# Reading an antibody interface with a putative thymidylate synthase

The starting design is an antibody Fv, with its VH and VL domains set against a putative thymidylate synthase from Synechococcales, possibly just one domain of that protein.

Target sequence: MNQRLQAESLLRVFVRGQLASFYWGQFASSLIDLGLSSDESVDVRVETNASSTRLWLTPKRGSERYVAIVHFNGSKLVCVQ

Starting design: VH: DVQLKQSGPGLVQPSQSLSITCTVSGFSLTSYAIHWVRQSPGKGLEWLGVIYANGNAVYNAAFISRLTISKDNSKSQVFFKMNSLQANDTGIYYCGRLTKDLSLDYWGQGTSVTVSS VL: DIQMTQTTSSLSASLGDRVTISCRASQDILDILNWYQQKPDGTVKLLIYYADKLQSGVPSRFSGSGSGTDYSLTISNLEQEDIATYFCQQALEIPPTFGGGTKLEIK

Predicted starting complex, target first:
Amino acid sequence: MNQRLQAESLLRVFVRGQLASFYWGQFASSLIDLGLSSDESVDVRVETNASSTRLWLTPKRGSERYVAIVHFNGSKLVCVQ
Amino acid sequence: DVQLKQSGPGLVQPSQSLSITCTVSGFSLTSYAIHWVRQSPGKGLEWLGVIYANGNAVYNAAFISRLTISKDNSKSQVFFKMNSLQANDTGIYYCGRLTKDLSLDYWGQGTSVTVSS
Amino acid sequence: DIQMTQTTSSLSASLGDRVTISCRASQDILDILNWYQQKPDGTVKLLIYYADKLQSGVPSRFSGSGSGTDYSLTISNLEQEDIATYFCQQALEIPPTFGGGTKLEIK
Repeated sequence: MNQRLQAESLLRVFVRGQLASFYWGQFASSLIDLGLSSDESVDVRVETNASSTRLWLTPKRGSERYVAIVHFNGSKLVCVQ
Repeated sequence: DVQLKQSGPGLVQPSQSLSITCTVSGFSLTSYAIHWVRQSPGKGLEWLGVIYANGNAVYNAAFISRLTISKDNSKSQVFFKMNSLQANDTGIYYCGRLTKDLSLDYWGQGTSVTVSS
Repeated sequence: DIQMTQTTSSLSASLGDRVTISCRASQDILDILNWYQQKPDGTVKLLIYYADKLQSGVPSRFSGSGSGTDYSLTISNLEQEDIATYFCQQALEIPPTFGGGTKLEIK
């Protein structure tokens, strides 16, 4: 519960940052470019190309992995968690 | 002070084109995106498209065949042109400034458009 | 597309009342929800962004709450100037979409 809430909070901040970055023309390729930093309790991976950006959060405790994807197809921008 | 001022015709004949100019002041079009939204009796508030700070435009799929949004950064002007208007295009058309907080913090005064049948 | 529903299309209340306007999204919008006020003359003003953040210059009697799919705008101590139509809007996806609006009238 608390780990899930913390992960969901970081995913929301990442998504909001990427949406803001996208209105400048492209997704950001790192948390640093979004003005964000990783928490000691979670490993973070970001993959970005022209049409999508993905965030993986792997908490150092437990086996759950959290993912957010923002994807743009030319006319629609959708977010999947 | 941030302002968006809209100009353009209010009465349009069927099949004709609508052109609206949104002139901005108090900020740069190289720093903010501009959204276009209309309000109609049949569909309420409806997003039409955006022109981003870098000049790229994205359109609502329902309008992409007849809508063009462009801008002139040096004149602080955004241009909205929609072709082939019909009666159900009657409504109030707004430009709005998009912030990095994903909100329209300032809106133009609106352009009331009537398409006579 | 994400559908935004404001089931109450009009609301009548007295000066000084506390009113709550509801908004529901067809899917989780990650708190990326805005509230706008449209005055009778057609002017539109941002009130709340990110579900609960008060825009600069907006009176503190306005507040936003909610998460996931369910959101609310609350006006405490209703004043005459609050006669308007209130719209919610999701900004998570393109196309951004609006609720149908809730028209607030004073008894």

Numbering runs sequentially along each chain. VH gathers mainly around target Phe22 and Tyr23, both helical residues. The first and second VL loops meet target Arg12, Val15 and Arg16, while the third follows the target strand from Leu77 to Cys79.

Every structure here, and every gain, loss or tie, is a computed estimate and not a measurement. Each mutant carries one change and is compared with the template, the best design up to that point.

## 1. VL position 30

VL Leu30, in CDR-L1, rests against target Arg12, Val15 and Gln81. What happens with tyrosine in place of Leu30?

The mutant is a much poorer predicted binder. It has no reliably modelled pose, so its contacts are unknown, but the large, rigid ring may crowd a space that accommodates leucine.

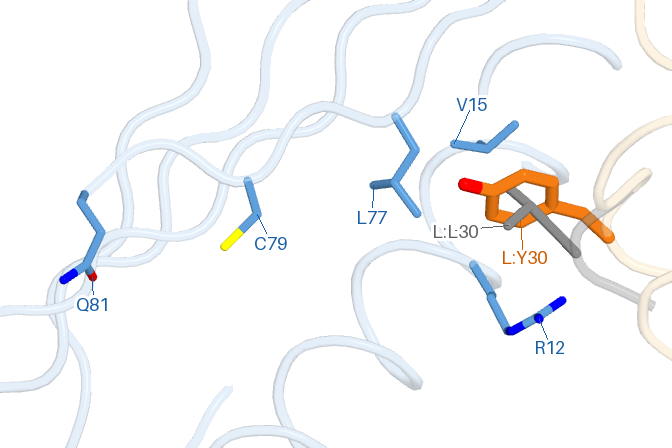
Tyrosine (orange) in place of VL Leu30 (gray), with target residues including Arg12, Val15 and Gln81 in blue. Dashes in these pictures mark polar contacts in a single prediction; the text follows the consensus of the predictions, so the two can differ.

## 2. VL position 30

How does phenylalanine in place of VL Leu30 fare against those same target residues, Arg12, Val15 and Gln81?

It too gives a far poorer predicted binder, with an uncertain pose. Phenylalanine lacks tyrosine's hydroxyl, so the ring they share is the likelier problem.

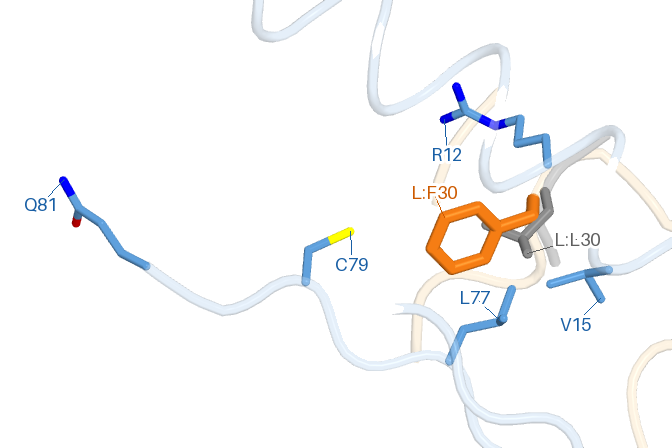
Phenylalanine in place of VL Leu30, near target Arg12, Val15 and Gln81.

## 3. VL position 93

VL Glu93, in CDR-L3, lies along target Leu77 and Val78 and hydrogen-bonds to the backbone of target Cys79. What is the effect of arginine in place of Glu93?

The result is a much poorer predicted binder that cannot be placed with confidence. Arginine reverses the charge and cannot accept a hydrogen bond as a carboxylate does, which may cost the loop its hold on the strand.

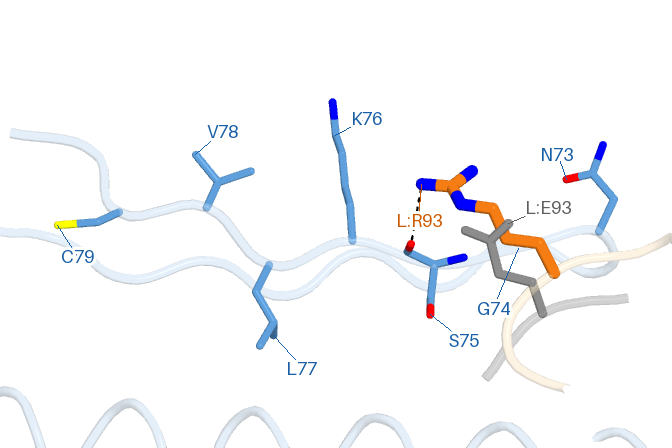
Arginine in place of VL Glu93, beside target Leu77, Val78 and Cys79.

## 4. VL position 94

VL Ile94 touches target Lys76 and Leu77, and its backbone hydrogen-bonds to that of Leu77. What follows from methionine in place of Ile94?

This mutant is a far poorer predicted binder, and no dependable pose emerges. Methionine is hydrophobic but unbranched and flexible, so isoleucine's compact shape probably matters too.

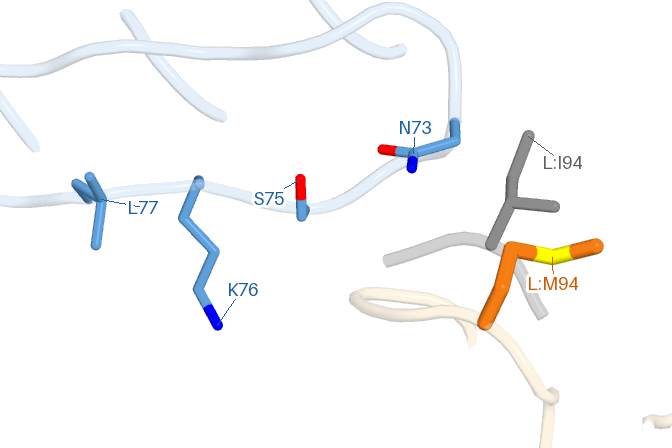
Methionine in place of VL Ile94, near target Lys76 and Leu77.

## 5. VL position 50

VL Tyr50, in CDR-L2, lies against target Arg16. What does valine in place of Tyr50 do?

It makes a much poorer predicted binder, whose position on the target is unresolved. An aromatic face can attract arginine's flat, charged end, and short, aliphatic valine presumably offers nothing equivalent.

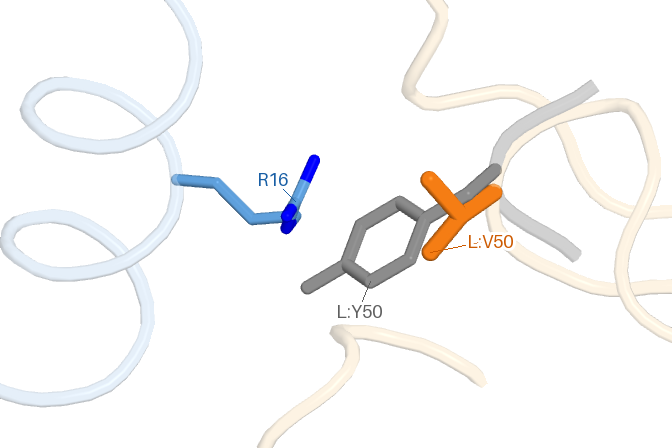
Valine in place of VL Tyr50, with target Arg16.

## 6. VH position 58

VH Val58, in CDR-H2, contacts target Phe72 and Ser75. How does the design respond to isoleucine in place of Val58?

The mutant is a better predicted binder and becomes the template. VH Ile58 keeps target Phe72 and trades Ser75 for Phe22. The extra carbon probably fills more of the space beside these hydrophobic rings while preserving valine's branching.

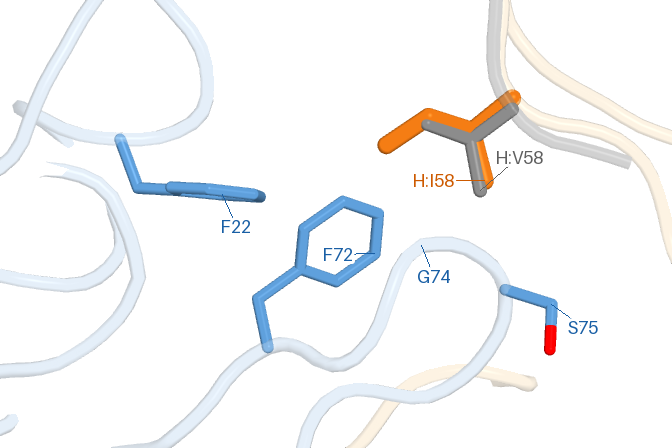
Isoleucine in place of VH Val58, among target Phe22, Phe72 and Ser75.

## 7. VL position 94

In this template, VL Ile94 touches target Tyr23 as well as Lys76 and Leu77, and retains its backbone bond. What comes of aspartate in place of Ile94?

A far poorer predicted binder results, without a trustworthy pose. Although target Lys76 is nearby, a charge is likely to be costly against the nonpolar surfaces of target Tyr23 and Leu77.

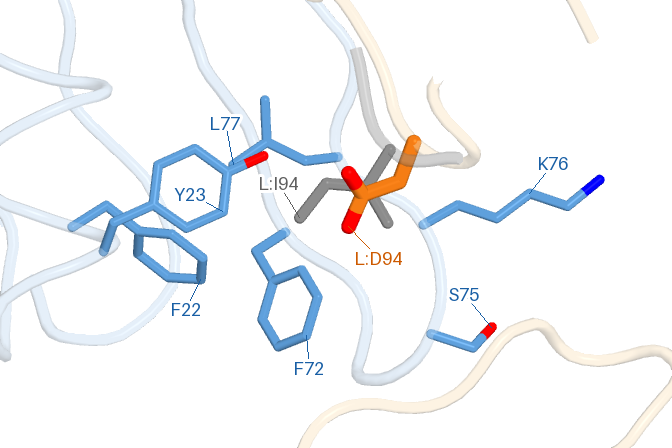
Aspartate in place of VL Ile94, laid onto the earlier design's pose near target Tyr23, Lys76 and Leu77.

## 8. VL position 93

VL Glu93 still runs along target Leu77 and Val78 and bonds to the Cys79 backbone. What about serine in place of Glu93?

Serine yields a much poorer predicted binder. It only grazes target Leu77, and the Val78 and Cys79 contacts are gone. Taken with arginine, this suggests that the position needs both glutamate's reach and its hydrogen-bond-accepting tip.

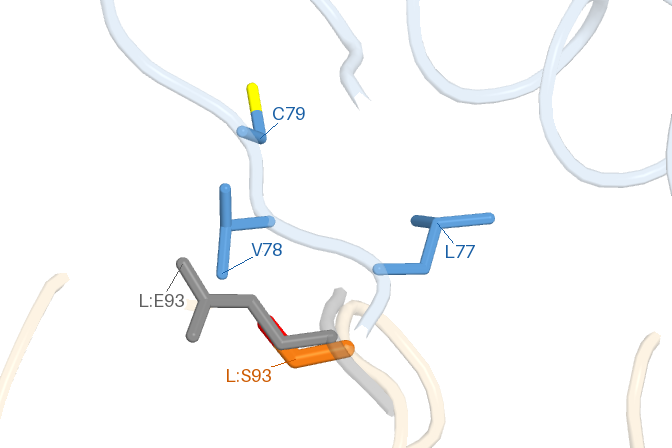
Serine in place of VL Glu93, beside target Leu77, Val78 and Cys79.

## 9. VL position 94

VL Ile94 meets target Tyr23, Lys76 and Leu77 and pairs with the Leu77 backbone. How does threonine in place of Ile94 compare?

It is a far poorer predicted binder. VL Thr94 keeps its contact and backbone pairing with target Leu77 and adds a hydrogen bond to that backbone, but it leaves Tyr23 and Lys76. Elsewhere, VH Ile58 loses target Phe22 and VH Leu102 gains target Arg16. Threonine is branched and methionine hydrophobic, yet the site seems to need both traits together.

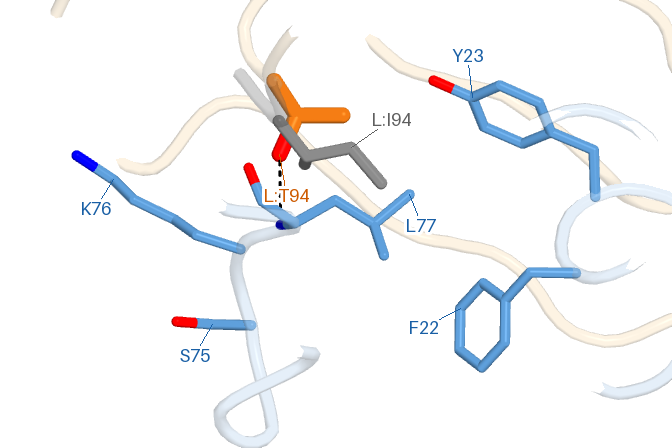
Threonine in place of VL Ile94, near target Tyr23, Lys76 and Leu77.

## 10. VL position 50

The ring of VL Tyr50 sits against target Arg16. What happens with aspartate in place of Tyr50?

The mutant is a poorer predicted binder. VL Asp50 does form a salt bridge with target Arg16, and VH Ala53 and Asn54 pick up contacts with target Trp24. Charge pairing may explain why the loss is milder than valine's on the earlier template, but it apparently cannot replace the ring's broad surface.

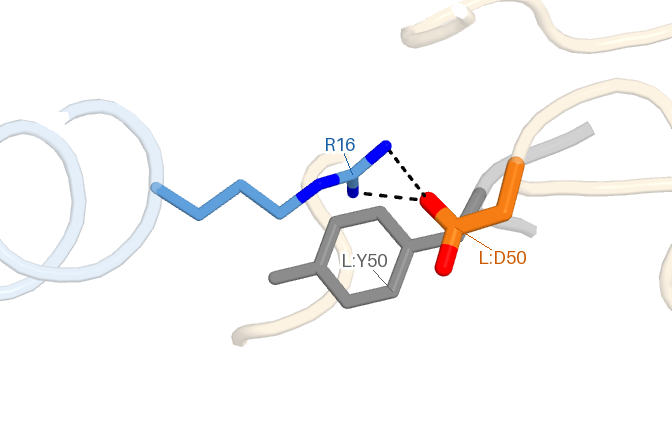
Aspartate in place of VL Tyr50, with target Arg16.

## 11. VH position 53

VH Ala53, in CDR-H2, has no consistent contact with the target. What is the effect of valine in place of Ala53?

This change gives a better predicted binder and is carried forward with VH Ile58. VH Val53 reaches target Trp24, whose ring suits a nonpolar neighbor. VH Lys100 also meets target Tyr23, while target Arg16 gains a backbone hydrogen bond from VL Leu30 and a salt bridge with VL Asp31. The benefit may therefore come partly from a wider resettling of the interface.

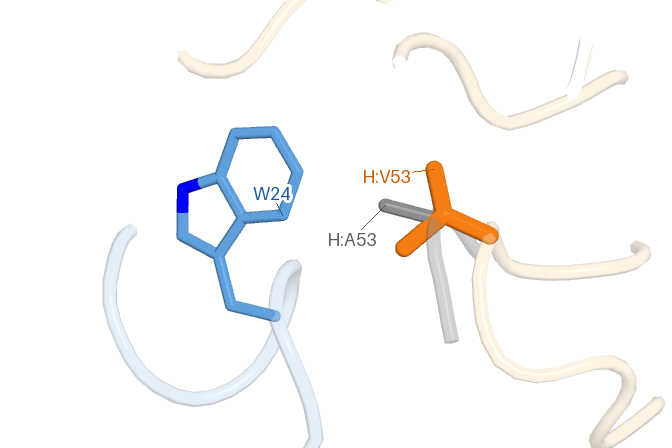
Valine in place of VH Ala53, beside target Trp24.

## 12. VH position 52

VH Tyr52, also in CDR-H2, now contacts target Tyr23. What follows from phenylalanine in place of Tyr52?

The mutant is a better predicted binder and takes over as the template. VH Phe52 touches both target Phe22 and Tyr23, so dropping the hydroxyl may let the ring settle more snugly between aromatic partners.

Its neighbors shift as well. Target Tyr23 gains VH His35 and loses VH Ala33. Target Trp24 gains VH Lys100 and a backbone hydrogen bond with VH Ser31, but loses VH Val53.

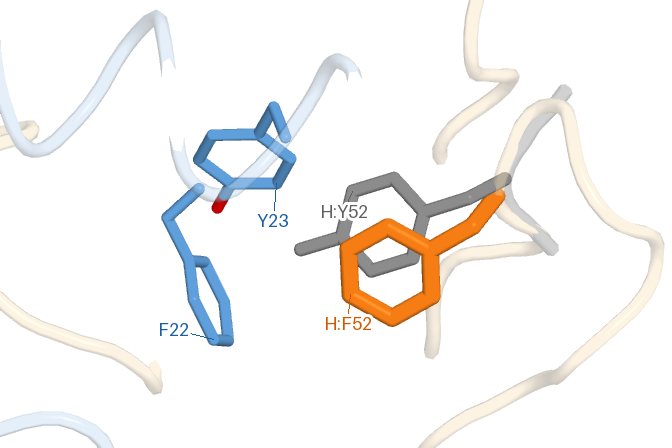
Phenylalanine in place of VH Tyr52, against target Phe22 and Tyr23.

## 13. VL position 30

VL Leu30 continues to touch target Arg12, Val15 and Gln81. How does glutamine in place of Leu30 fare?

It is a comparable predicted binder, and the template stays. VL Gln30 keeps target Arg12 and hydrogen-bonds to Gln81 but leaves Val15. VL Asp31 loses its salt bridge to target Arg12, while VH Val53 regains target Trp24. These exchanges seem to cancel, suggesting that this site tolerates polarity.

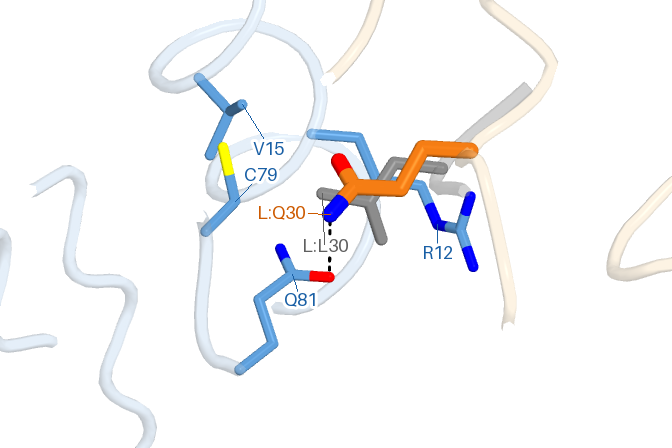
Glutamine in place of VL Leu30, near target Arg12, Val15 and Gln81.

## 14. VH position 98

VH Leu98, in CDR-H3, presses against target Tyr23. What does glutamine in place of Leu98 do?

It produces a poorer predicted binder. VH Gln98 touches both target Tyr23 and Trp24, while VL Pro95 loses target Lys76. A polar amide probably gives up favorable bonds to water among these rings, so a wider reach need not help.

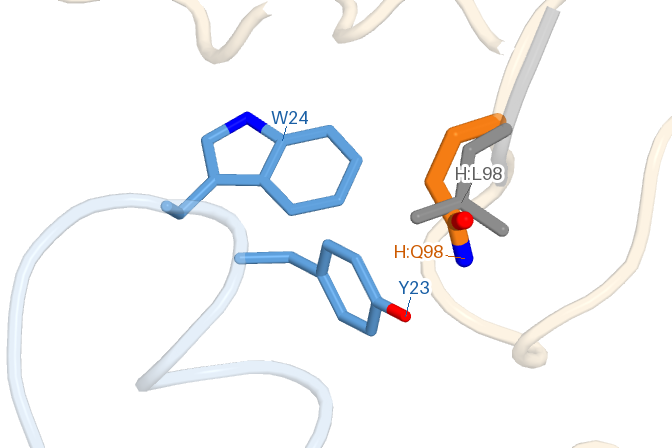
Glutamine in place of VH Leu98, beside target Tyr23 and Trp24.

## 15. VL position 30

With target Arg12, Val15 and Gln81 still around VL Leu30, what comes of histidine in place of Leu30?

The mutant is about as good a predicted binder as the template, which is kept. VL His30 touches target Arg12 and Gln81, and the salt bridge to Arg12 passes from VL Asp31 to VL Asp28. Histidine's smaller, polar ring may fit where tyrosine and phenylalanine do not, although those were tested on the starting design.

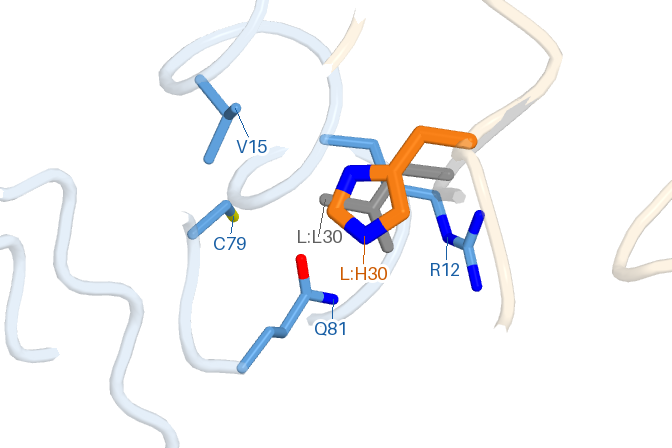
Histidine in place of VL Leu30, near target Arg12, Val15 and Gln81.

## 16. VL position 95

VL Pro95, in CDR-L3, rests against target Lys76. How does the design respond to serine in place of Pro95?

The mutant is a much poorer predicted binder. VL Ser95 only brushes target Lys76, VL Glu93 slips off target Leu77 and Val78, and VL Asp31 loses its salt bridge to target Arg12. New contacts from VH Val53, VH Leu102 and VL Ile94 to target Trp24, Ala20 and Lys76, respectively, do not compensate. Proline's rigid ring probably holds the loop in shape along the strand.

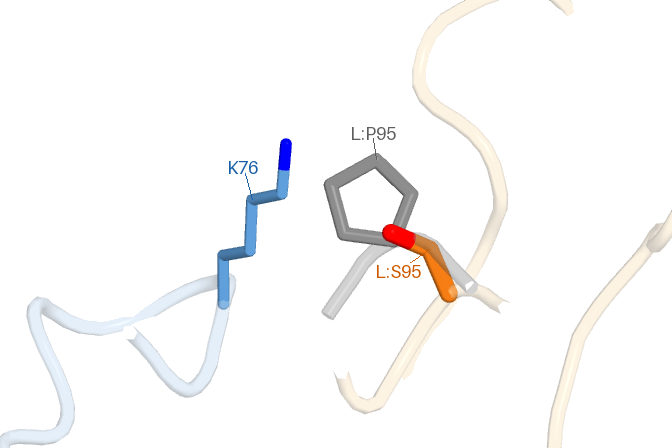
Serine in place of VL Pro95, with target Lys76.

## The final design and what the target favors

The best design is mutant 12, which carries VH Phe52, Val53 and Ile58 with an unchanged VL. It is a far better predicted binder than the start, and its interface is modelled with confidence.

Final design: VH: DVQLKQSGPGLVQPSQSLSITCTVSGFSLTSYAIHWVRQSPGKGLEWLGVIFVNGNAIYNAAFISRLTISKDNSKSQVFFKMNSLQANDTGIYYCGRLTKDLSLDYWGQGTSVTVSS VL: DIQMTQTTSSLSASLGDRVTISCRASQDILDILNWYQQKPDGTVKLLIYYADKLQSGVPSRFSGSGSGTDYSLTISNLEQEDIATYFCQQALEIPPTFGGGTKLEIK

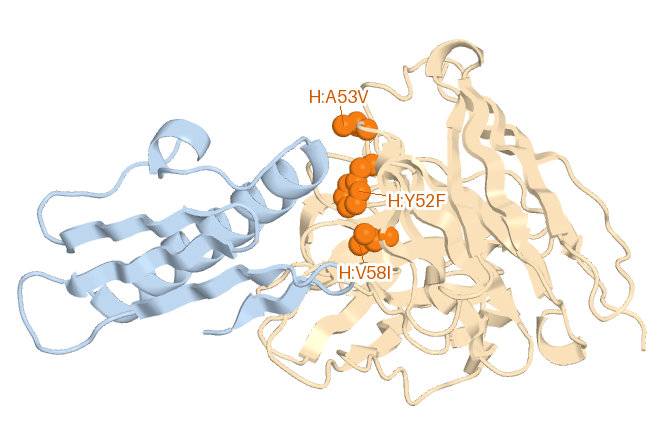
The final complex, with the target in pale blue, the binder in pale orange and the side chains that differ from the start as orange spheres.

Around target Phe22, Tyr23, Trp24 and Phe72, the predictions favor nonpolar VH side chains: phenylalanine at 52, isoleucine at 58 and leucine over glutamine at 98. Valine is favored at VH 53, though its direct contact does not persist in the final model.

Along target Lys76 to Cys79, they favor keeping CDR-L3 intact, with the long acidic VL Glu93, the branched hydrophobic VL Ile94 and the rigid VL Pro95. Target Arg16 prefers the aromatic face of VL Tyr50 to valine or aspartate. Beside target Arg12, VL position 30 accepts leucine, glutamine or histidine.

The predictions argue against large rings at VL 30, polar replacements at VL 94 or VH 98, and giving up a well-fitted nonpolar surface merely to gain a hydrogen bond or salt bridge.